The surface this nanobody covers on its target, large ribosomal subunit protein bL21 from a Chloroflexota bacterium, is made of beta strands and the loops beside them. It mixes hydrophobic side chains with polar and charged ones. All structures and outcomes described here are computed, and none has been measured.

Target sequence: MYVVMQIGTRQYIASEGNTIDIDKIDKDPGEAVTFDNILLINSKDKITLGKPHIEGAKVEATVETHLRDKKVLAFRYKNKTRSGTKRGHRQHKTKILINKINIGQKKTIKKSTENK

Starting nanobody: DVQLVESGGGLVQPGGSLRLSCAYSGSLSSSYIIDWYRQAPGKERELVAGILTSVRIRADSTNYADSVKGRFTISRDSAKNTVYLQMNSLKPEDTAVYYCNALLFTGEEISQYWGQGTQVTVSS

Co-folded model of the target and the binder:
């Protein structure tokens, strides 16, 4: 089972017990974070699509560390001095551990529209 | 329209390795998922592994069933329009037909495509 969640402008696949690298968030390592913008749940070959997101679904995660990954391409051109080396801050990332995925209760859509 | 063709299945002894390929044709969206599923006789089809390509950042997002973590690795070669499933330390319980599945995100729609399957048999 996995979910697809939207964080900022990007989409991520998440499954319990996995780590993923996301765009940096303002949380310290060890902090818990909850994501509730869940676009898709894939469970037992059943796909549930949100409109735009799935109500009641959330992902509980822990920040593990912050990463930077832009340096590899720059120093591969050690013979080229493009007007000096620039301090790049382009792709700051946060590694998170997916602790739990709450897919929400099966919400029957039989609500009275008069109450809303 | 997208077509998926699996290959690389076969008969292997316990402890052996196989590499499955899922070749896809047609235009994929800028965000898509390729999943591997498997179905053993008399069982429901189950998710094995998935890889999401959502942007041109370096790492794809990957996911594995607990039963295959540490033994299977999903990877992508975009130049060849192919997703691979490297299966190591194979067990008789891994015997199944393996299916490739594509989920293409186009705006607010998701299109789903299946391959025909490839048989993997792990037996002495």
């Amino acid at each position: 089972m996995y979910v697809v969640m939207q964080i900022g402008t990007r989409q991520y696949i998440a499954s319990e017990g996995n780590t993923i690298d996301i765009d940096k968030i303002d949380k310290d390592p060890g902090e818990a974070v909850t994501f509730d913008n869940i676009l898709l749940i894939n469970s037992k070959d059943k796909i549930t699509l949100g409109k735009p997101h799935i109500e009641g679904a959330k992902v509980e995660a822990t920040v593990e560390t912050h990463l930077r990954d832009k340096k590899v391409l720059a120093f591969r051109y050690k013979n080229k001095t493009r007007s000096g080396t620039k301090r790049g801050h382009r792709q700051h990332k946060t590694k998170i551990l997916i602790n739990k995925i709450n897919i929400g209760q099966k919400k029957t859509i039989k609500k009275s529209t008069e109450n809303k | 329209d997208v077509q998926l063709v699996e290959s690389g299945g076969g008969l292997v002894q316990p402890g052996g390795s196989l590499r499955l390929s899922c070749a896809y044709s047609g235009s994929l969206s800028s965000s898509y998922i390729i999943d591997w599923y498997r179905q053993a006789p008399g069982k429901e089809r189950e998710l094995v592994a998935g890889i999401l390509t959502s942007v041109r950042i370096r790492a794809d997002s990957t996911n594995y069933a607990d039963s295959v973590k540490g033994r299977f690795t999903i990877s992508r070669d975009s130049a060849k329009n192919t997703v691979y499933l490297q299966m190591n330390s194979l067990k008789p319980e891994d015997t199944a037909v393996y299916y490739c599945n594509a989920l293409l995100f186009t705006g607010e729609e998701i299109s789903q495509y299946w391959g025909q399957g490839t048989q993997v048999t792990v037996s002495s």

Residues are numbered sequentially along each chain, not by an antibody numbering scheme. Each variant is compared with the parent sequence, meaning the best design up to that point. The starting nanobody has no reliably predicted position on the target, so its contacts cannot be assigned.

The first variant, D35W, replaces the binder's small, acidic Asp35 in CDR1 with a bulky aromatic residue. It underperforms in silico and is discarded. Its placement is as uncertain as the parent's, so no contact explains the decline.

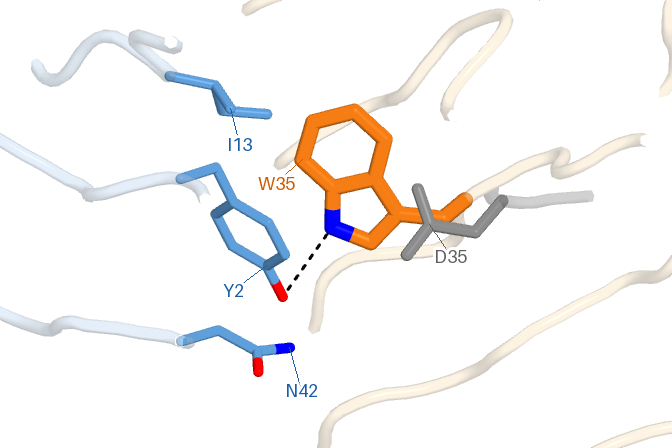
D35W near target Tyr2, Ile13 and Asn42, with the old side chain gray, the new one orange and target residues blue, as in all the close-ups. The close-ups each come from a single predicted structure, whose polar contacts are dashed; only those that persist from model to model count as bonds in the text.

Also in CDR1, I33F exchanges the branched Ile33, which has no assignable partner, for a flat ring. This variant ranks lower. It too lacks a dependable pose, and shows only that a larger hydrophobic residue here does not help the starting sequence.

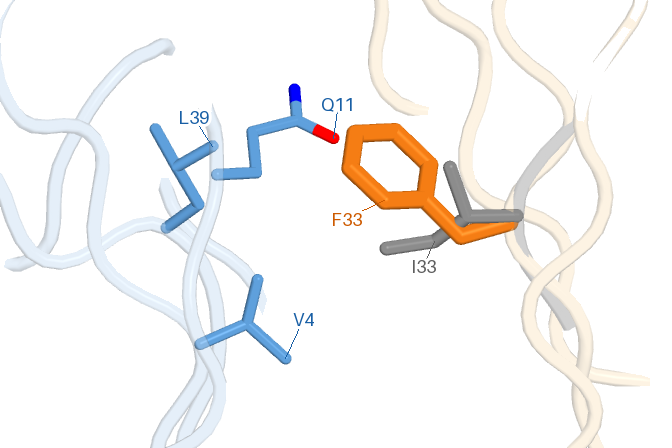
I33F with target Val4, Gln11 and Leu39, the old binder overlaid on the new pose.

In CDR3, F105V shrinks the binder's Phe105, whose contacts are likewise unknown. The ranking hardly moves, and the parent sequence stays. The binding mode remains unresolved, and a tie between two poorly placed designs says little about what a side chain can contribute.

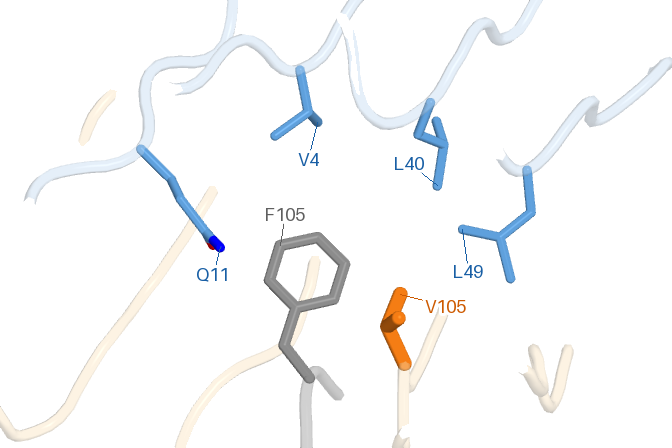
F105V with target Val4, Gln11, Leu40 and Leu49.

I57R puts a long, positively charged side chain in place of Ile57 in CDR2, again with no known contact to start from. The variant performs about as well as the parent in silico and is not adopted. The nanobody still has no well-defined position.

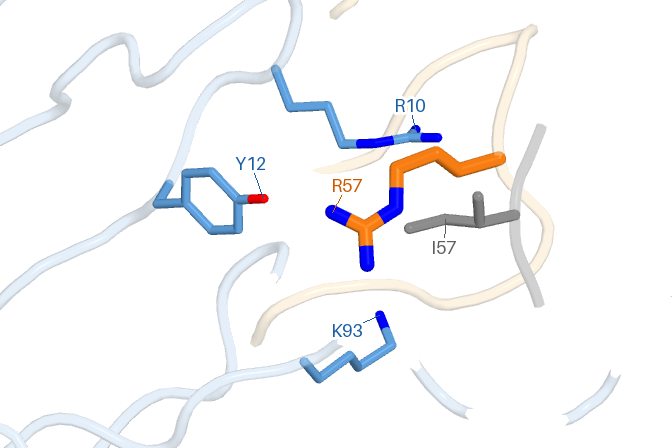
I57R with target Arg10, Tyr12 and Lys93, the old binder overlaid on the new pose.

G107D/I110V changes two CDR3 residues that have no established partners, adding an acid at Gly107 and trimming Ile110 by one carbon. The modelled interaction gets much stronger, and this variant becomes the parent sequence. A credible pose now appears: the binder's Val110 rests against target Ile47 and Leu49, while its Asp107 just grazes target Leu49, Gly50 and Lys51. Valine suits that hydrophobic patch, and replacing a flexible glycine may steady the loop. Because the substitutions arrive together, neither can be credited alone.

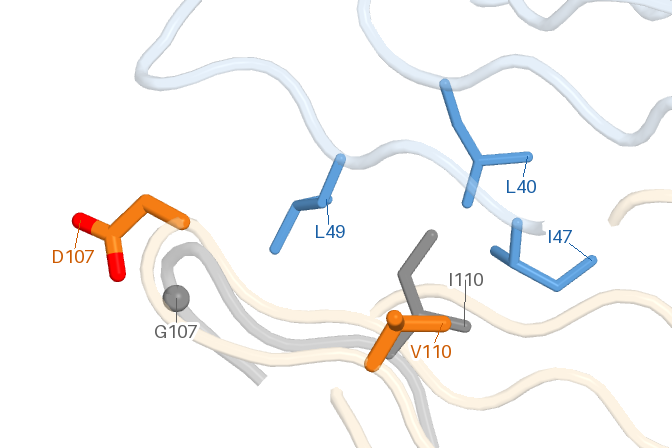
G107D/I110V with target Leu40, Ile47 and Leu49, the old binder overlaid on the new pose.

With a pose in hand, the binder's Leu103 in CDR3 can be seen lying against target Ile47. L103I keeps its size but moves the branch nearer the backbone. The variant outperforms the parent in silico and is carried forward. Ile103 touches the same Ile47, so the contacts do not account for the gain, though a better-fitting shape or isoleucine's preference for an extended backbone could.

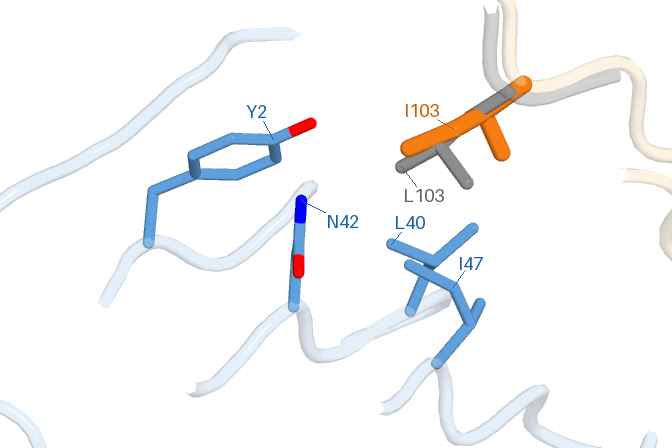
L103I with target Tyr2, Leu40, Asn42 and Ile47.

In CDR2, the binder's Leu52 nestles among target Val4, Gln11, Tyr12 and Ile13. L52N substitutes a polar amide of similar size. This is expected to reduce affinity sharply, and leucine stays. The nanobody can no longer be placed with confidence. A likely reason is that an amide gives up favorable contact with water when it enters a largely nonpolar site, and gains little in return.

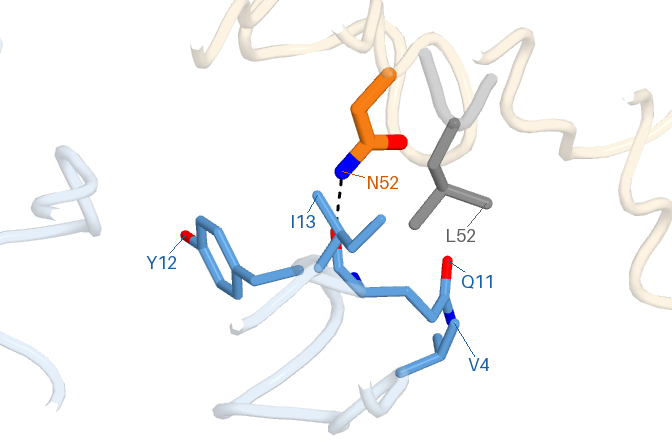
L52N with target Val4, Gln11, Tyr12 and Ile13.

L52I tests the same leucine, with the same partners, by changing shape alone. It ranks lower, though the drop is smaller than with asparagine. The binder's Ile52 still meets target Val4 and Ile13 but no longer reaches Gln11 or Tyr12. Hydrophobicity apparently preserves the pose, while leucine's more distant branch fills the site better. The swap that helps at position 103 thus does not transfer here.

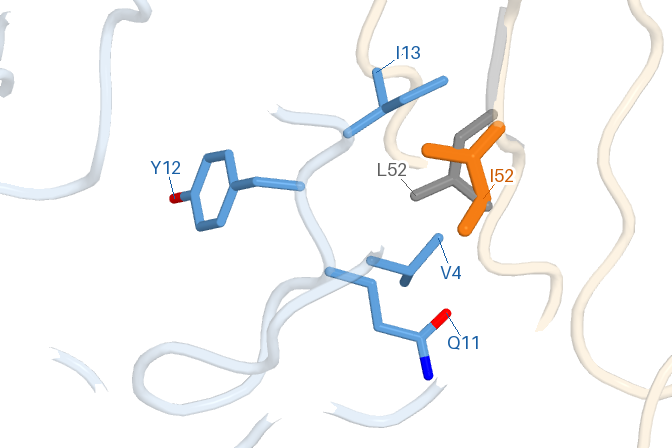
L52I with target Val4, Gln11, Tyr12 and Ile13.

L52E/S54H places an acid at that leucine and a histidine at nearby Ser54, which hydrogen-bonds to target Gln11. The variant falls far below the parent in silico and is dropped. No trustworthy pose remains. A charge among nonpolar side chains is a plausible cause, consistent with L52N, but the histidine's share cannot be separated out.

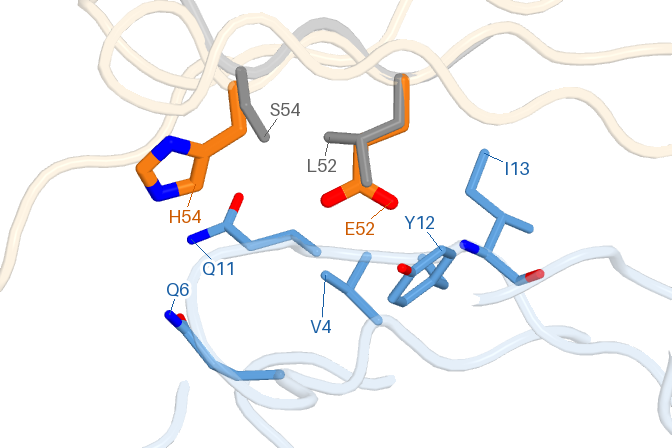
L52E/S54H with target Val4, Gln6, Gln11, Tyr12 and Ile13, the variant overlaid on the earlier design's pose.

Further along CDR2, the binder's Ile57 leans on target Arg10, and I57G removes its side chain altogether. The modelled interaction gets weaker, so Ile57 is retained. Gly57 makes no lasting contact with the target, and the binder's Leu52 loses touch with target Val4. A new hydrogen bond from binder Asp35 to target Asn42 and new packing of binder Ser61 on target Ile13 do not make up the difference. Lost packing and a looser loop may both contribute.

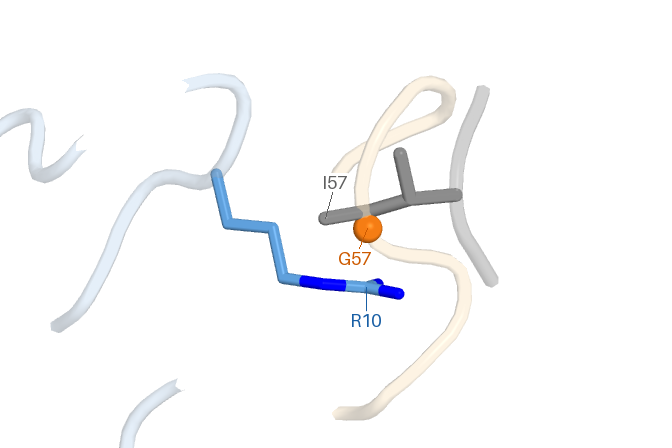
I57G with target Arg10, the old binder overlaid on the new pose.

F105V now returns in a parent whose Phe105 sits against target Leu40 and Leu49. This time it underperforms in silico and is set aside. Val105 only brushes those leucines, suggesting that it is too short to cover them. The earlier tie probably reflects a parent with no settled interface to lose: the effect of a substitution depends on the sequence around it.

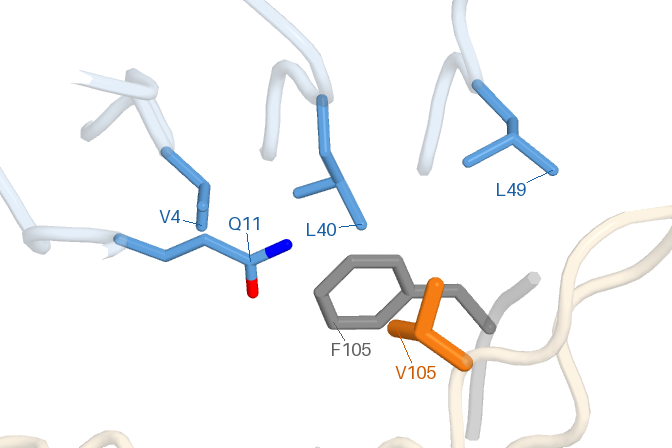
F105V in the current parent, with target Val4, Gln11, Leu40 and Leu49.

F105Q replaces the same ring, and its contact with the target leucines, with a flexible polar side chain. The variant ranks far lower and is not kept. Its position on the target becomes uncertain. Read alongside valine, this suggests that the site needs both bulk and nonpolar character, and that polarity is the more costly departure.

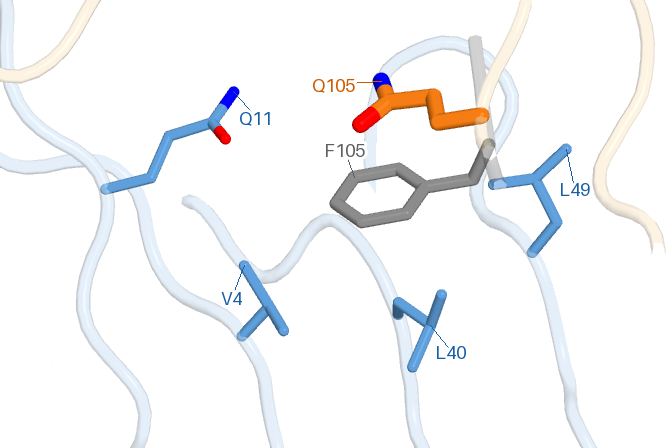
F105Q with target Val4, Gln11, Leu40 and Leu49, the variant overlaid on the earlier design's pose.

I57Y puts an aromatic ring where the binder's isoleucine meets target Arg10. Predicted affinity is essentially unchanged, and the parent sequence stands. Tyr57 lies against target Thr9 instead, apparently trading one contact for another of similar worth. Given the glycine result, this position seems to benefit from a substantial side chain without demanding a particular shape.

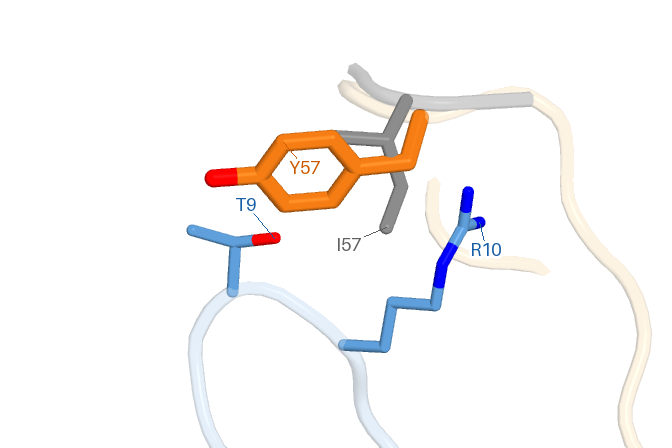
I57Y with target Thr9 and Arg10.

S54E lengthens the CDR2 serine that hydrogen-bonds to target Gln11 and gives it a negative charge. The substitution is expected to enhance affinity, and it joins the parent sequence. The binder's Glu54 runs alongside target Arg10 and Gln11 and hydrogen-bonds to the backbone of Gln11, while binder Asp60 gains a backbone hydrogen bond to Arg10. The longer reach probably helps secure this strand. The nearby positive arginine may also favor an acid, although no salt bridge between them is modelled.

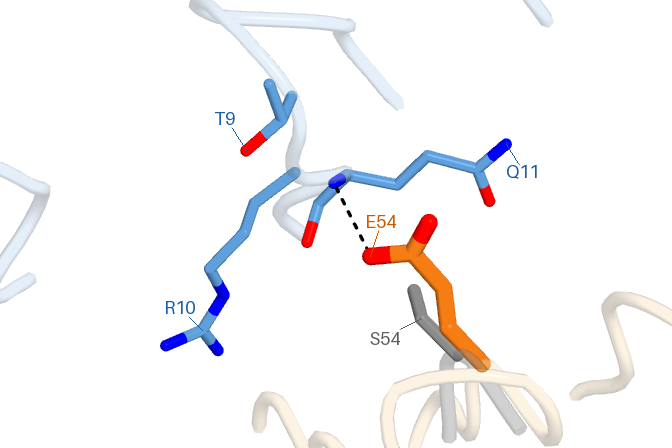
S54E with target Thr9, Arg10 and Gln11.

Back in CDR1, the binder's Ile33 packs against target Tyr2, and I33Q makes this residue polar. The modelled interaction gets much weaker, so isoleucine remains. Gln33 still touches Tyr2 and even hydrogen-bonds to it, but the nanobody shifts. Binder Ile103, Phe105 and Val110 pick up contacts with target Leu40, Leu39 and Gly50, respectively. Meanwhile the salt bridge from binder Arg45 to target Asp45 disappears, as do binder Asp60's backbone hydrogen bond to target Arg10 and binder Ser61's bond to the backbone of target Ile13. A local hydrogen bond seems poor compensation for displacing the wider interface.

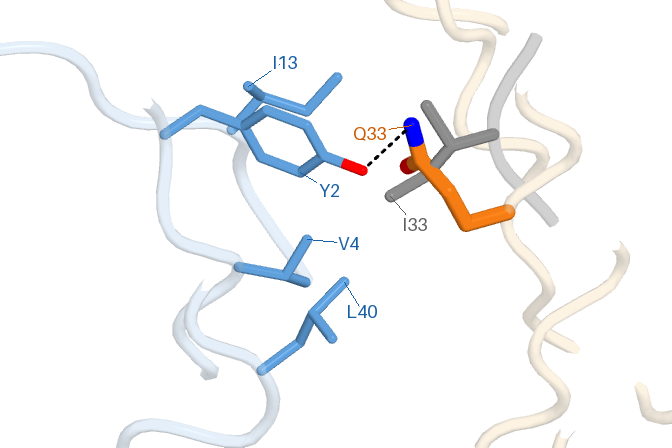
I33Q with target Tyr2, Val4, Ile13 and Leu40.

I57G is tried again, now with Glu54 present and the binder's Ile57 still resting on target Arg10. Once more it ranks lower and is discarded. Gly57 finds no steady partner, the backbone hydrogen bond from binder Asp60 to Arg10 is lost, and binder Gln112 parts from target Ile47. Seeing the penalty in both backgrounds supports the idea that a side chain here helps hold CDR2 in place.

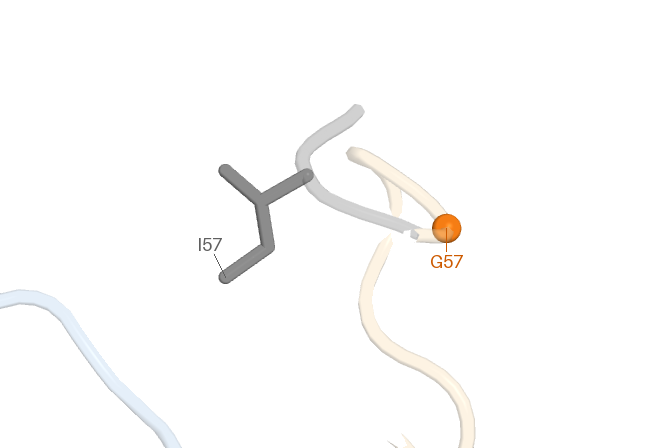
I57G with the old binder overlaid on the new pose and no target residue near enough to be drawn.

The best design overall carries S54E/L103I/G107D/I110V. It far outperforms the starting nanobody in silico, and its interface is predicted with confidence.

Final nanobody: DVQLVESGGGLVQPGGSLRLSCAYSGSLSSSYIIDWYRQAPGKERELVAGILTEVRIRADSTNYADSVKGRFTISRDSAKNTVYLQMNSLKPEDTAVYYCNAILFTDEEVSQYWGQGTQVTVSS

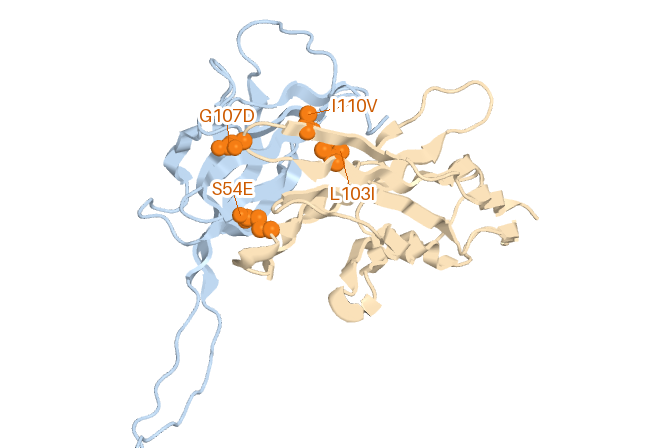
The whole final complex, with the target pale blue, the binder pale orange and side chains that differ from the start shown as orange spheres.

For this target, the predictions favor well-fitted hydrophobic side chains supported by polar contacts. In CDR3, binder Phe105 covers target Val4, Leu40 and Leu49, and this position prefers a large nonpolar ring. Binder Ile103 and Val110 supply compact, branched side chains against target Ile47, with Val110 also reaching Leu49. Binder Asp107 ends up against target Pro52, though it and Val110 are supported only as a pair.

Along the target stretch from Arg10 to Ile13, the predictions favor leucine at binder position 52, glutamate at 54, and a sizeable residue such as isoleucine or tyrosine at 57. At target Tyr2, they favor keeping the binder's Ile33 and hydrogen-bonding Asp35. The framework also takes part: binder Tyr37 hydrogen-bonds to target Asn42, binder Arg45 pairs with target Asp45, and binder Asp60, Ser61, Asn63 and Lys69 form hydrogen bonds spanning target Arg10, Ile13, Ser15 and Asn18. These framework residues are never varied, so their individual worth is unknown.

The predictions weigh most heavily against polar replacements at binder positions 33, 52 and 105. They also disfavor isoleucine at 52, glycine at 57, valine at 105 and, on the weaker evidence of designs without a settled pose, bulky aromatics at 33 and 35.